Side-chain substitutions in a nanobody against a restriction endonuclease

The target was a restriction endonuclease from Subdoligranulum sp. APC924/74, possibly a single domain of it. The site spanned strands, loops and neighbouring helices, mixing hydrophobic side chains with charged and polar ones.

Target sequence: MQNKLAAVDAMDGHEFEYFCAELLKENGFVNVEVTQASGDFGVDVLAEKDGVTYAVQCKCYSDKVGNHAVQEATSGAQYYHRMVAVVLTNSTFTPAAIETAQKTNVLLWDREKLKEMMA

Starting nanobody: QVQLQESGGGLVQAGDSLRLSCTTSGSTISTFILGWFRQAPGEEREFGASINYDGLTIYADSVKGRFTISRDNAKNTVYLQMNSLKAEDTAVYYCAALRLRRGGAGSIYSYWGQGTQVTVSS

All structures and effects on binding were computed, and none was tested by experiment. Numbering ran sequentially along each chain, without an antibody scheme. Each round altered the parent sequence, the best design up to that point. Residues below belong to the nanobody unless marked as the target's.

Round 1 combined I33V in CDR1 with S50I and I51L in CDR2. I33 lay against target V52 and M83, S50 hydrogen-bonded to the target G51 backbone, and I51 grazed target M83. Predicted binding was reduced, and the parent sequence stayed. In an altered pose, V33 grazed target N105, I50 met target M83, and L51 had no steady partner. Losing the serine's hydrogen bond may have contributed.

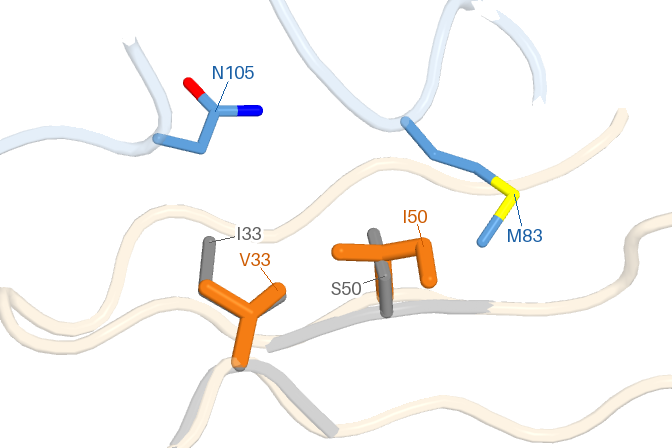
I33V and S50I near target M83 and N105, with the old binder overlaid on the new pose, old side chains gray, new ones orange and target residues blue. Dashes in these pictures mark polar contacts in a single prediction; only those that persist from model to model count as bonds in the text.

Round 2 made G106W, S107W and Y109S in CDR3. G106 had no steady contact, S107 engaged target Y54, and Y109 touched target V52 and D50, bonding to the latter's backbone. The modelled interaction got much weaker. The nanobody could not be placed reliably, so no contacts explained the result, though two tryptophans may have crowded the loop.

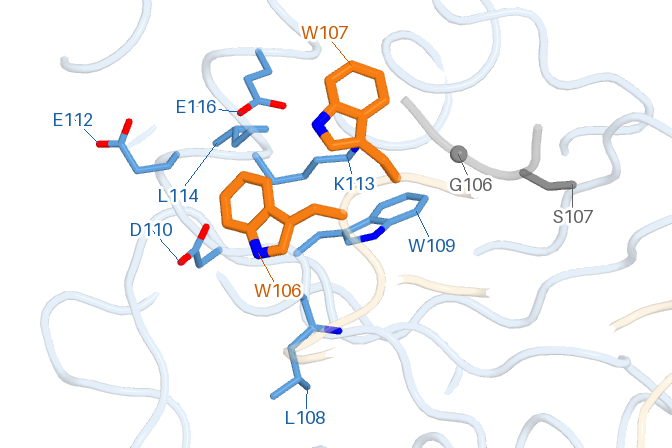
S107W and G106W overlaid on the earlier pose, near target W109 and K113.

Round 3 tested I58N in CDR2, where isoleucine rested against target T53 and M83. Predicted binding was greatly improved, and this became the parent sequence. N58 hydrogen-bonded to target E48 and the target G51 backbone, while N52 gained a bond to the target M83 backbone. The amide probably satisfied polar groups that a hydrocarbon could only cover.

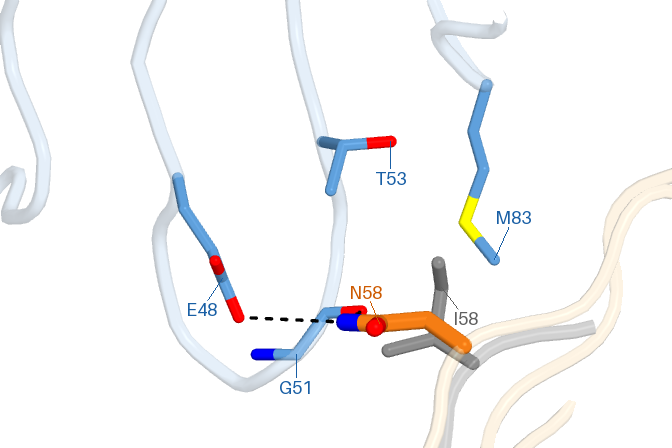
I58N with target E48, G51, T53 and M83.

Round 4 introduced N52Y, R101N and Y109K. N52 and Y109 bonded to the backbone at target M83 and D50 respectively, and R101 brushed target L107. The set was predicted to be very harmful. The pose changed: Y52 kept its backbone bond and added one to target N105, N101 remained marginal, and K109 had no stable contact. Bulk at 52 or the missing tyrosine at 109 could have been responsible.

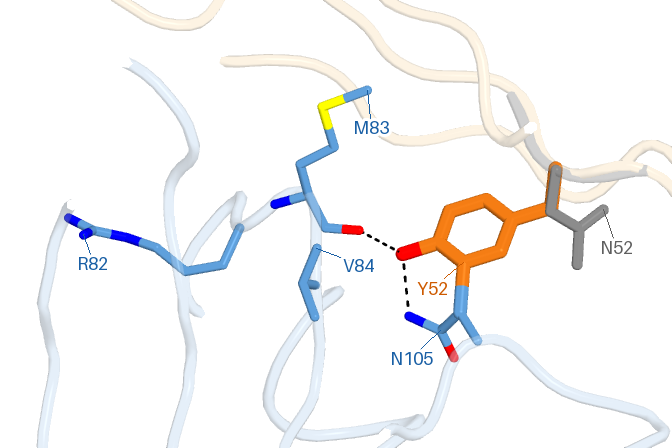
N52Y near target M83 and N105, with the old binder overlaid on the new pose.

Round 5 brought I33V, Y53T and R99D. I33 touched target V52, Y53 lay against target N105 and bonded to its backbone, and R99 had no steady partner. The modelled interaction got stronger, and all three were carried forward. V33 and T53 only skimmed the target, and D99 stayed clear. L56 also lost contact with target H81 and R82, and N58 its bond to target E48, so the contacts did not explain the gain.

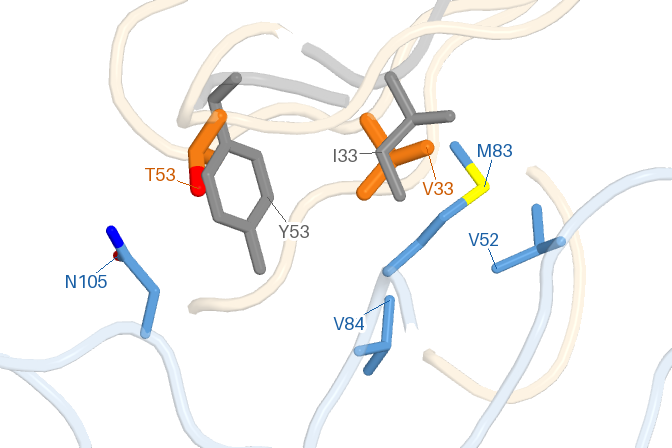
I33V and Y53T with target V52, M83, V84 and N105.

Round 6 made G103P, G106F and I108E in CDR3. G103 grazed target L107 and W109, G106 had no lasting contact, and I108 leaned on target K49. Predicted binding was improved, giving a new parent sequence. P103 made no steady contact, but F106 settled against target F29, W109, K113 and M117. E108 formed a salt bridge with target K49, despite the like charge of target D50 nearby. Covering a largely hydrophobic patch and pairing charges both plausibly helped, though neither was isolated.

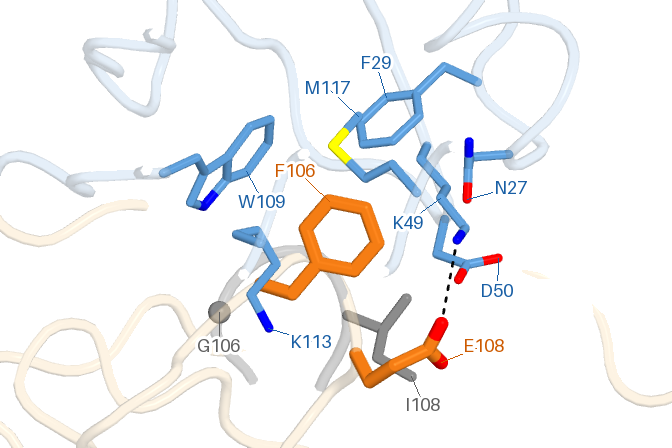
G106F and I108E with target F29, K49, D50, W109, K113 and M117.

Round 7 tried N52F, L56Y and S107W. N52 bonded to the target M83 backbone, L56 lay along target H81, R82 and M83, and S107 touched target F29 and bonded to target K49. Predicted binding was sharply reduced. No dependable pose emerged, perhaps because three larger side chains could not all fit.

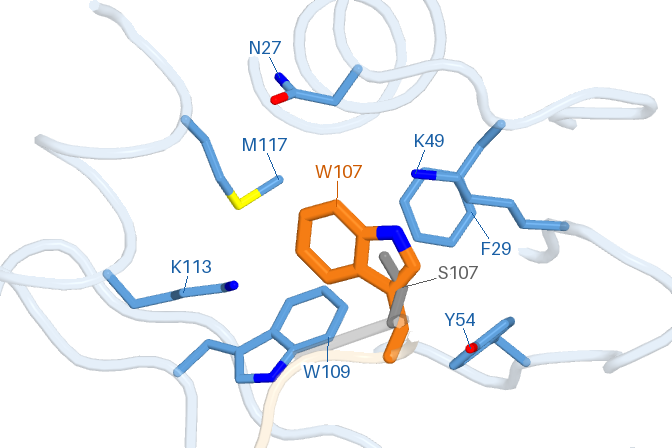
S107W with target F29, K49, Y54 and W109.

Round 8 tested L56S alone, replacing the leucine that spanned target H81, R82 and M83. The substitution was predicted to be harmful. Serine only brushed target M83, suggesting that this loop needed a larger nonpolar surface against it.

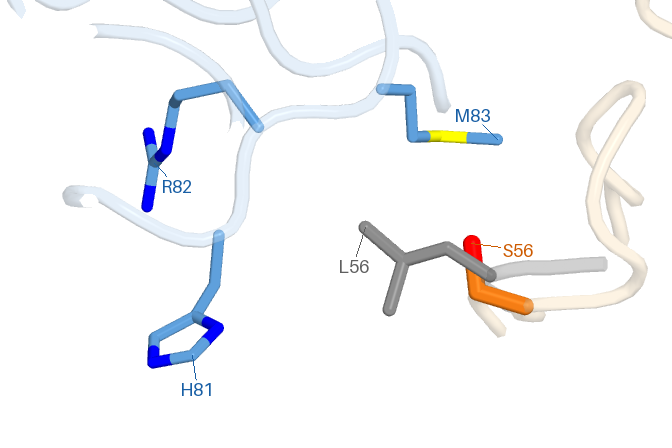
L56S beside target H81, R82 and M83.

Round 9 combined T31D, N52R and N58I. T31 touched target N105, N52 bonded to target M83, and N58 in this parent bonded to both target E48 and G51. The modelled interaction became far weaker. D31 bonded to target N105 and R52 to the target R82 backbone, while I58 merely rested on target M83. Given round 3, losing N58 was a likely contributor.

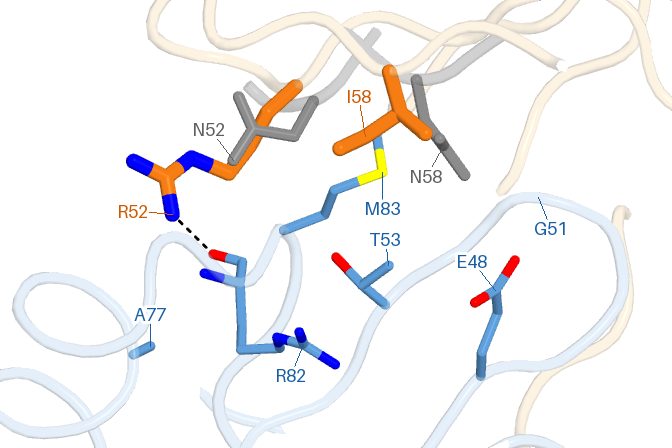
N58I and N52R with target E48, G51, R82 and M83.

Round 10 made G104R, at a glycine whose backbone bonded to target K113. Predicted binding was essentially unchanged, and the parent sequence kept its glycine. Arginine preserved that bond and added salt bridges to target D110 and E116, but sat near the positive target K113. Repulsion and the cost of ordering a flexible side chain may have cancelled the benefit.

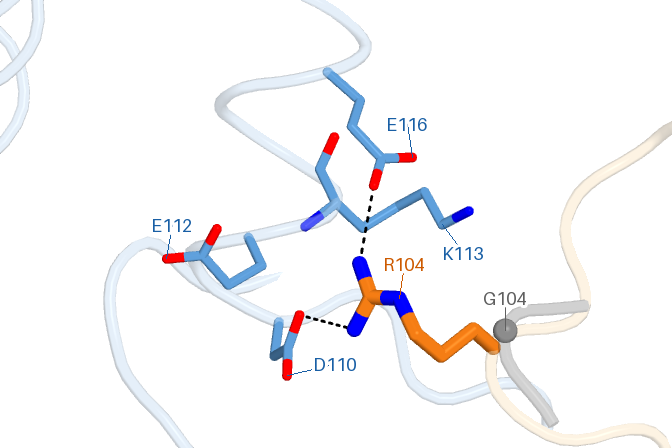
G104R with target D110, E112, K113 and E116.

Round 11 introduced T31N, I51F and N52L. T31 contacted target N105, I51 grazed target M83, and N52 bonded to that methionine's backbone. Together they reduced predicted binding. N31 bonded to target N105, F51 found no steady partner, and L52 still touched target M83. Leucine resembles asparagine in size but its side chain cannot hydrogen-bond, which may have mattered.

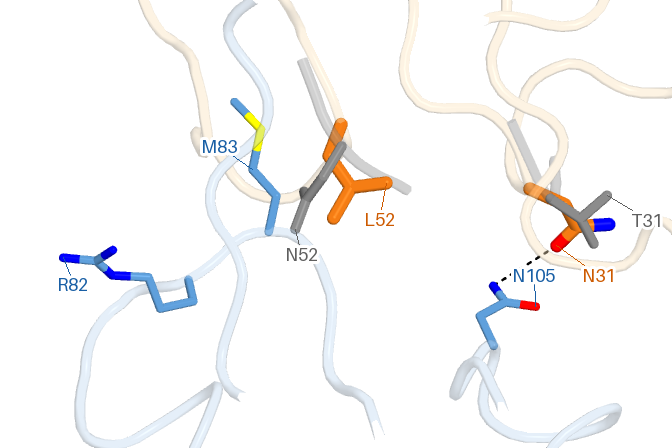
N52L and T31N with target R82, M83 and N105.

Round 12 made T31D, N52R and T53S. T31 and, faintly, T53 touched target N105, while N52 bonded to target M83. The combination was predicted to be very harmful. D31 bonded to target N105 and R52 to the backbone of target R82 and M83, but S53 lost contact and E108 lost its salt bridge to target K49. Accommodating the long arginine may have disturbed the wider interface.

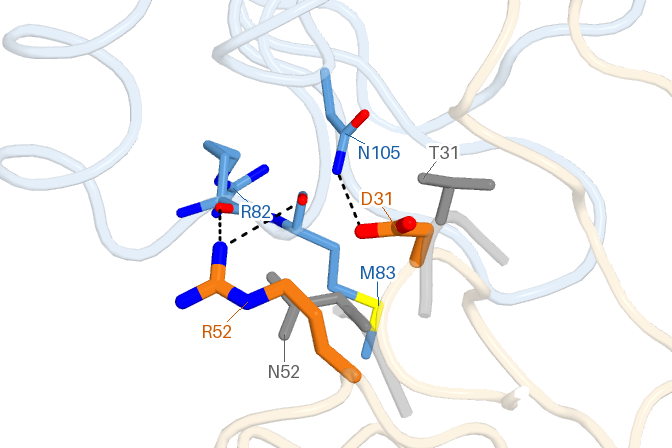
N52R and T31D with target R82, M83 and N105.

Round 13 exchanged hydrophobic residues through L56F, L100M and F106L. L56 covered target H81 to M83, L100 met target V84, N105 and L107, and F106 contacted target F29, W109, K113 and M117. The modelled interaction got weaker. M100 kept the same partners, but F56 retained only target H81, and L106 lost target F29 and W109. Shape therefore seemed to matter as well as hydrophobicity.

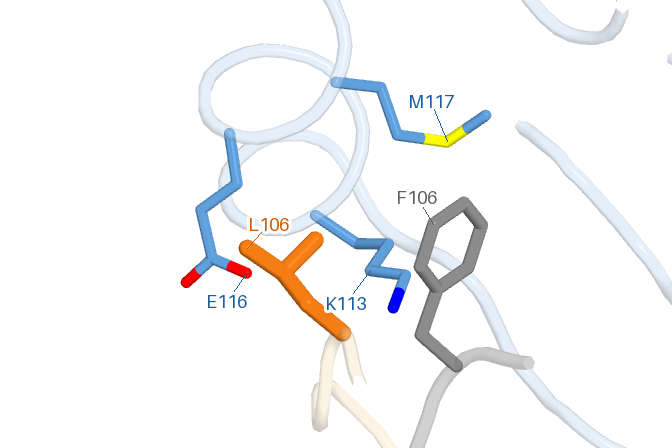
F106L near target K113, E116 and M117, with the old binder overlaid on the new pose.

Round 14 tried L56I, L98V and A105P. L56 lay along target H81 to M83, L98 touched target V52, and the A105 backbone bonded to target W109. Predicted binding fell steeply. I56 lost target R82, V98 lost steady contact, and P105 bonded to target K113 in place of G104. Proline restricts the backbone and lacks an amide hydrogen, so it may have reshaped CDR3, where F106 also left target W109.

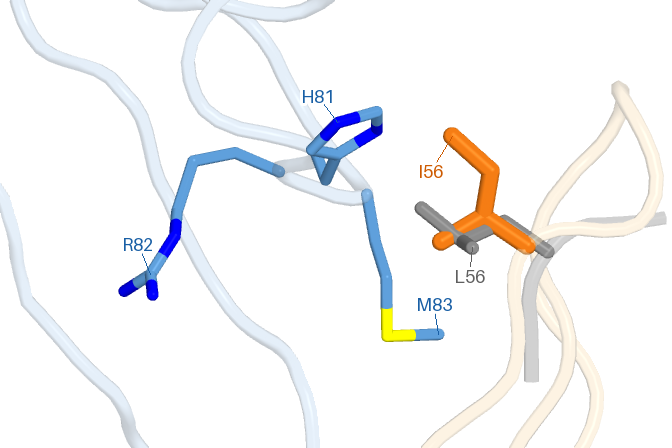
L56I beside target H81, R82 and M83.

Round 15 tested Y109T alone. The tyrosine lay against target D50 and V52 and bonded to the target D50 backbone. Predicted binding was reduced. Threonine made no lasting contact, probably being too short, and T31, L98 and S107 also lost packing contacts.

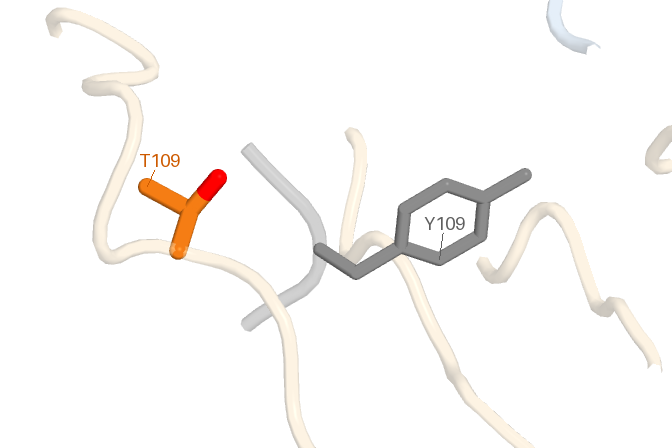
Y109T, with the old binder overlaid on the new pose and no target residue near enough to draw.

Round 16 made S50R, at the serine bonded to the target G51 backbone. This single substitution was predicted to be very harmful. The complex could not be modelled with confidence, and a plausible reason was that arginine had no room so close to the target backbone.

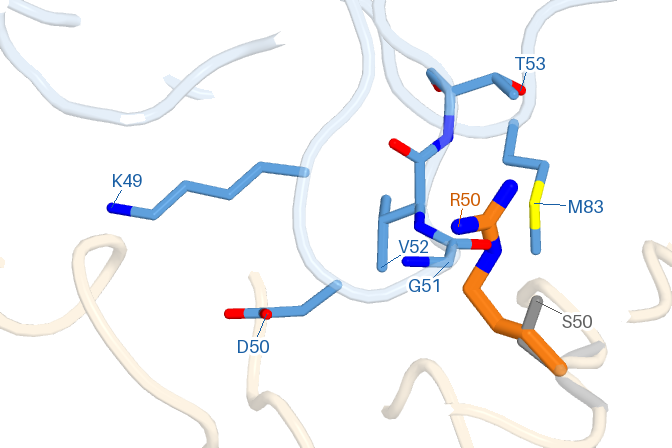
S50R overlaid on the earlier pose, near target D50, G51, V52 and M83.

Round 17 combined A105E, S107Y and Y109N, replacing residues that bonded to target W109, K49 and D50 respectively. The modelled interaction got weaker, and the parent sequence stood. Y107 bonded to target N27 and packed broadly, but E105 only grazed target K113 and N109 scarcely reached target D50. As round 15 suggested, removing Y109 probably contributed.

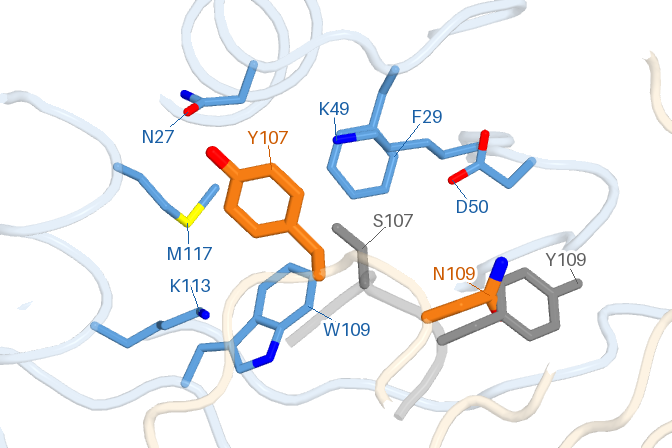
S107Y and Y109N with target N27, F29, K49, D50 and W109.

The best design overall came from round 6. It carried I33V, Y53T, I58N, R99D, G103P, G106F and I108E, and had a confidently modelled interface with predicted binding greatly improved over the start.

Final sequence: QVQLQESGGGLVQAGDSLRLSCTTSGSTISTFVLGWFRQAPGEEREFGASINTDGLTNYADSVKGRFTISRDNAKNTVYLQMNSLKAEDTAVYYCAALDLRRPGAFSEYSYWGQGTQVTVSS

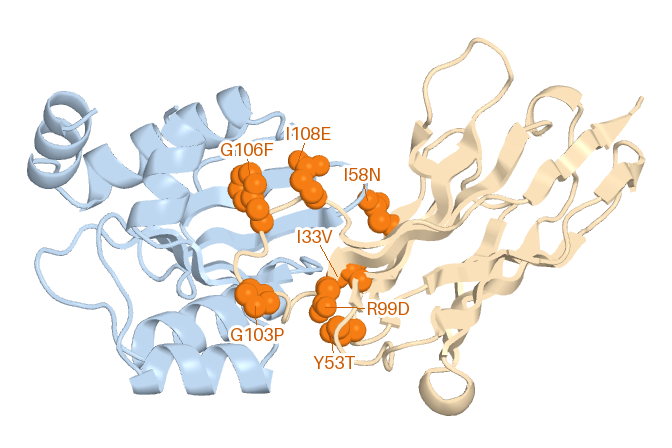
The whole final complex, with the target pale blue, the nanobody pale orange and side chains that differ from the start as orange spheres.

The predictions favored compact polar side chains in CDR2 facing exposed target backbone: S50 and N58 at target G51, with N58 also reaching target E48, and N52 at target M83. The case for N52 was less direct, because it was never changed alone. Beside these, they favored leucine at 56 along target H81 to M83, and tyrosine at 109 reaching target D50 and V52. Grouped substitutions also supported phenylalanine at 106 against target F29 and W109, glutamate at 108 beside target K49, and nonpolar residues at 98 and 100 over the target's strands.

The predictions argued against arginine at 50, isoleucine at 58 and short polar side chains at 56 or 109, and more tentatively against bulky residues at 52 or 107 and proline at 105. Extra hydrogen bonds or salt bridges did not by themselves ensure stronger predicted binding.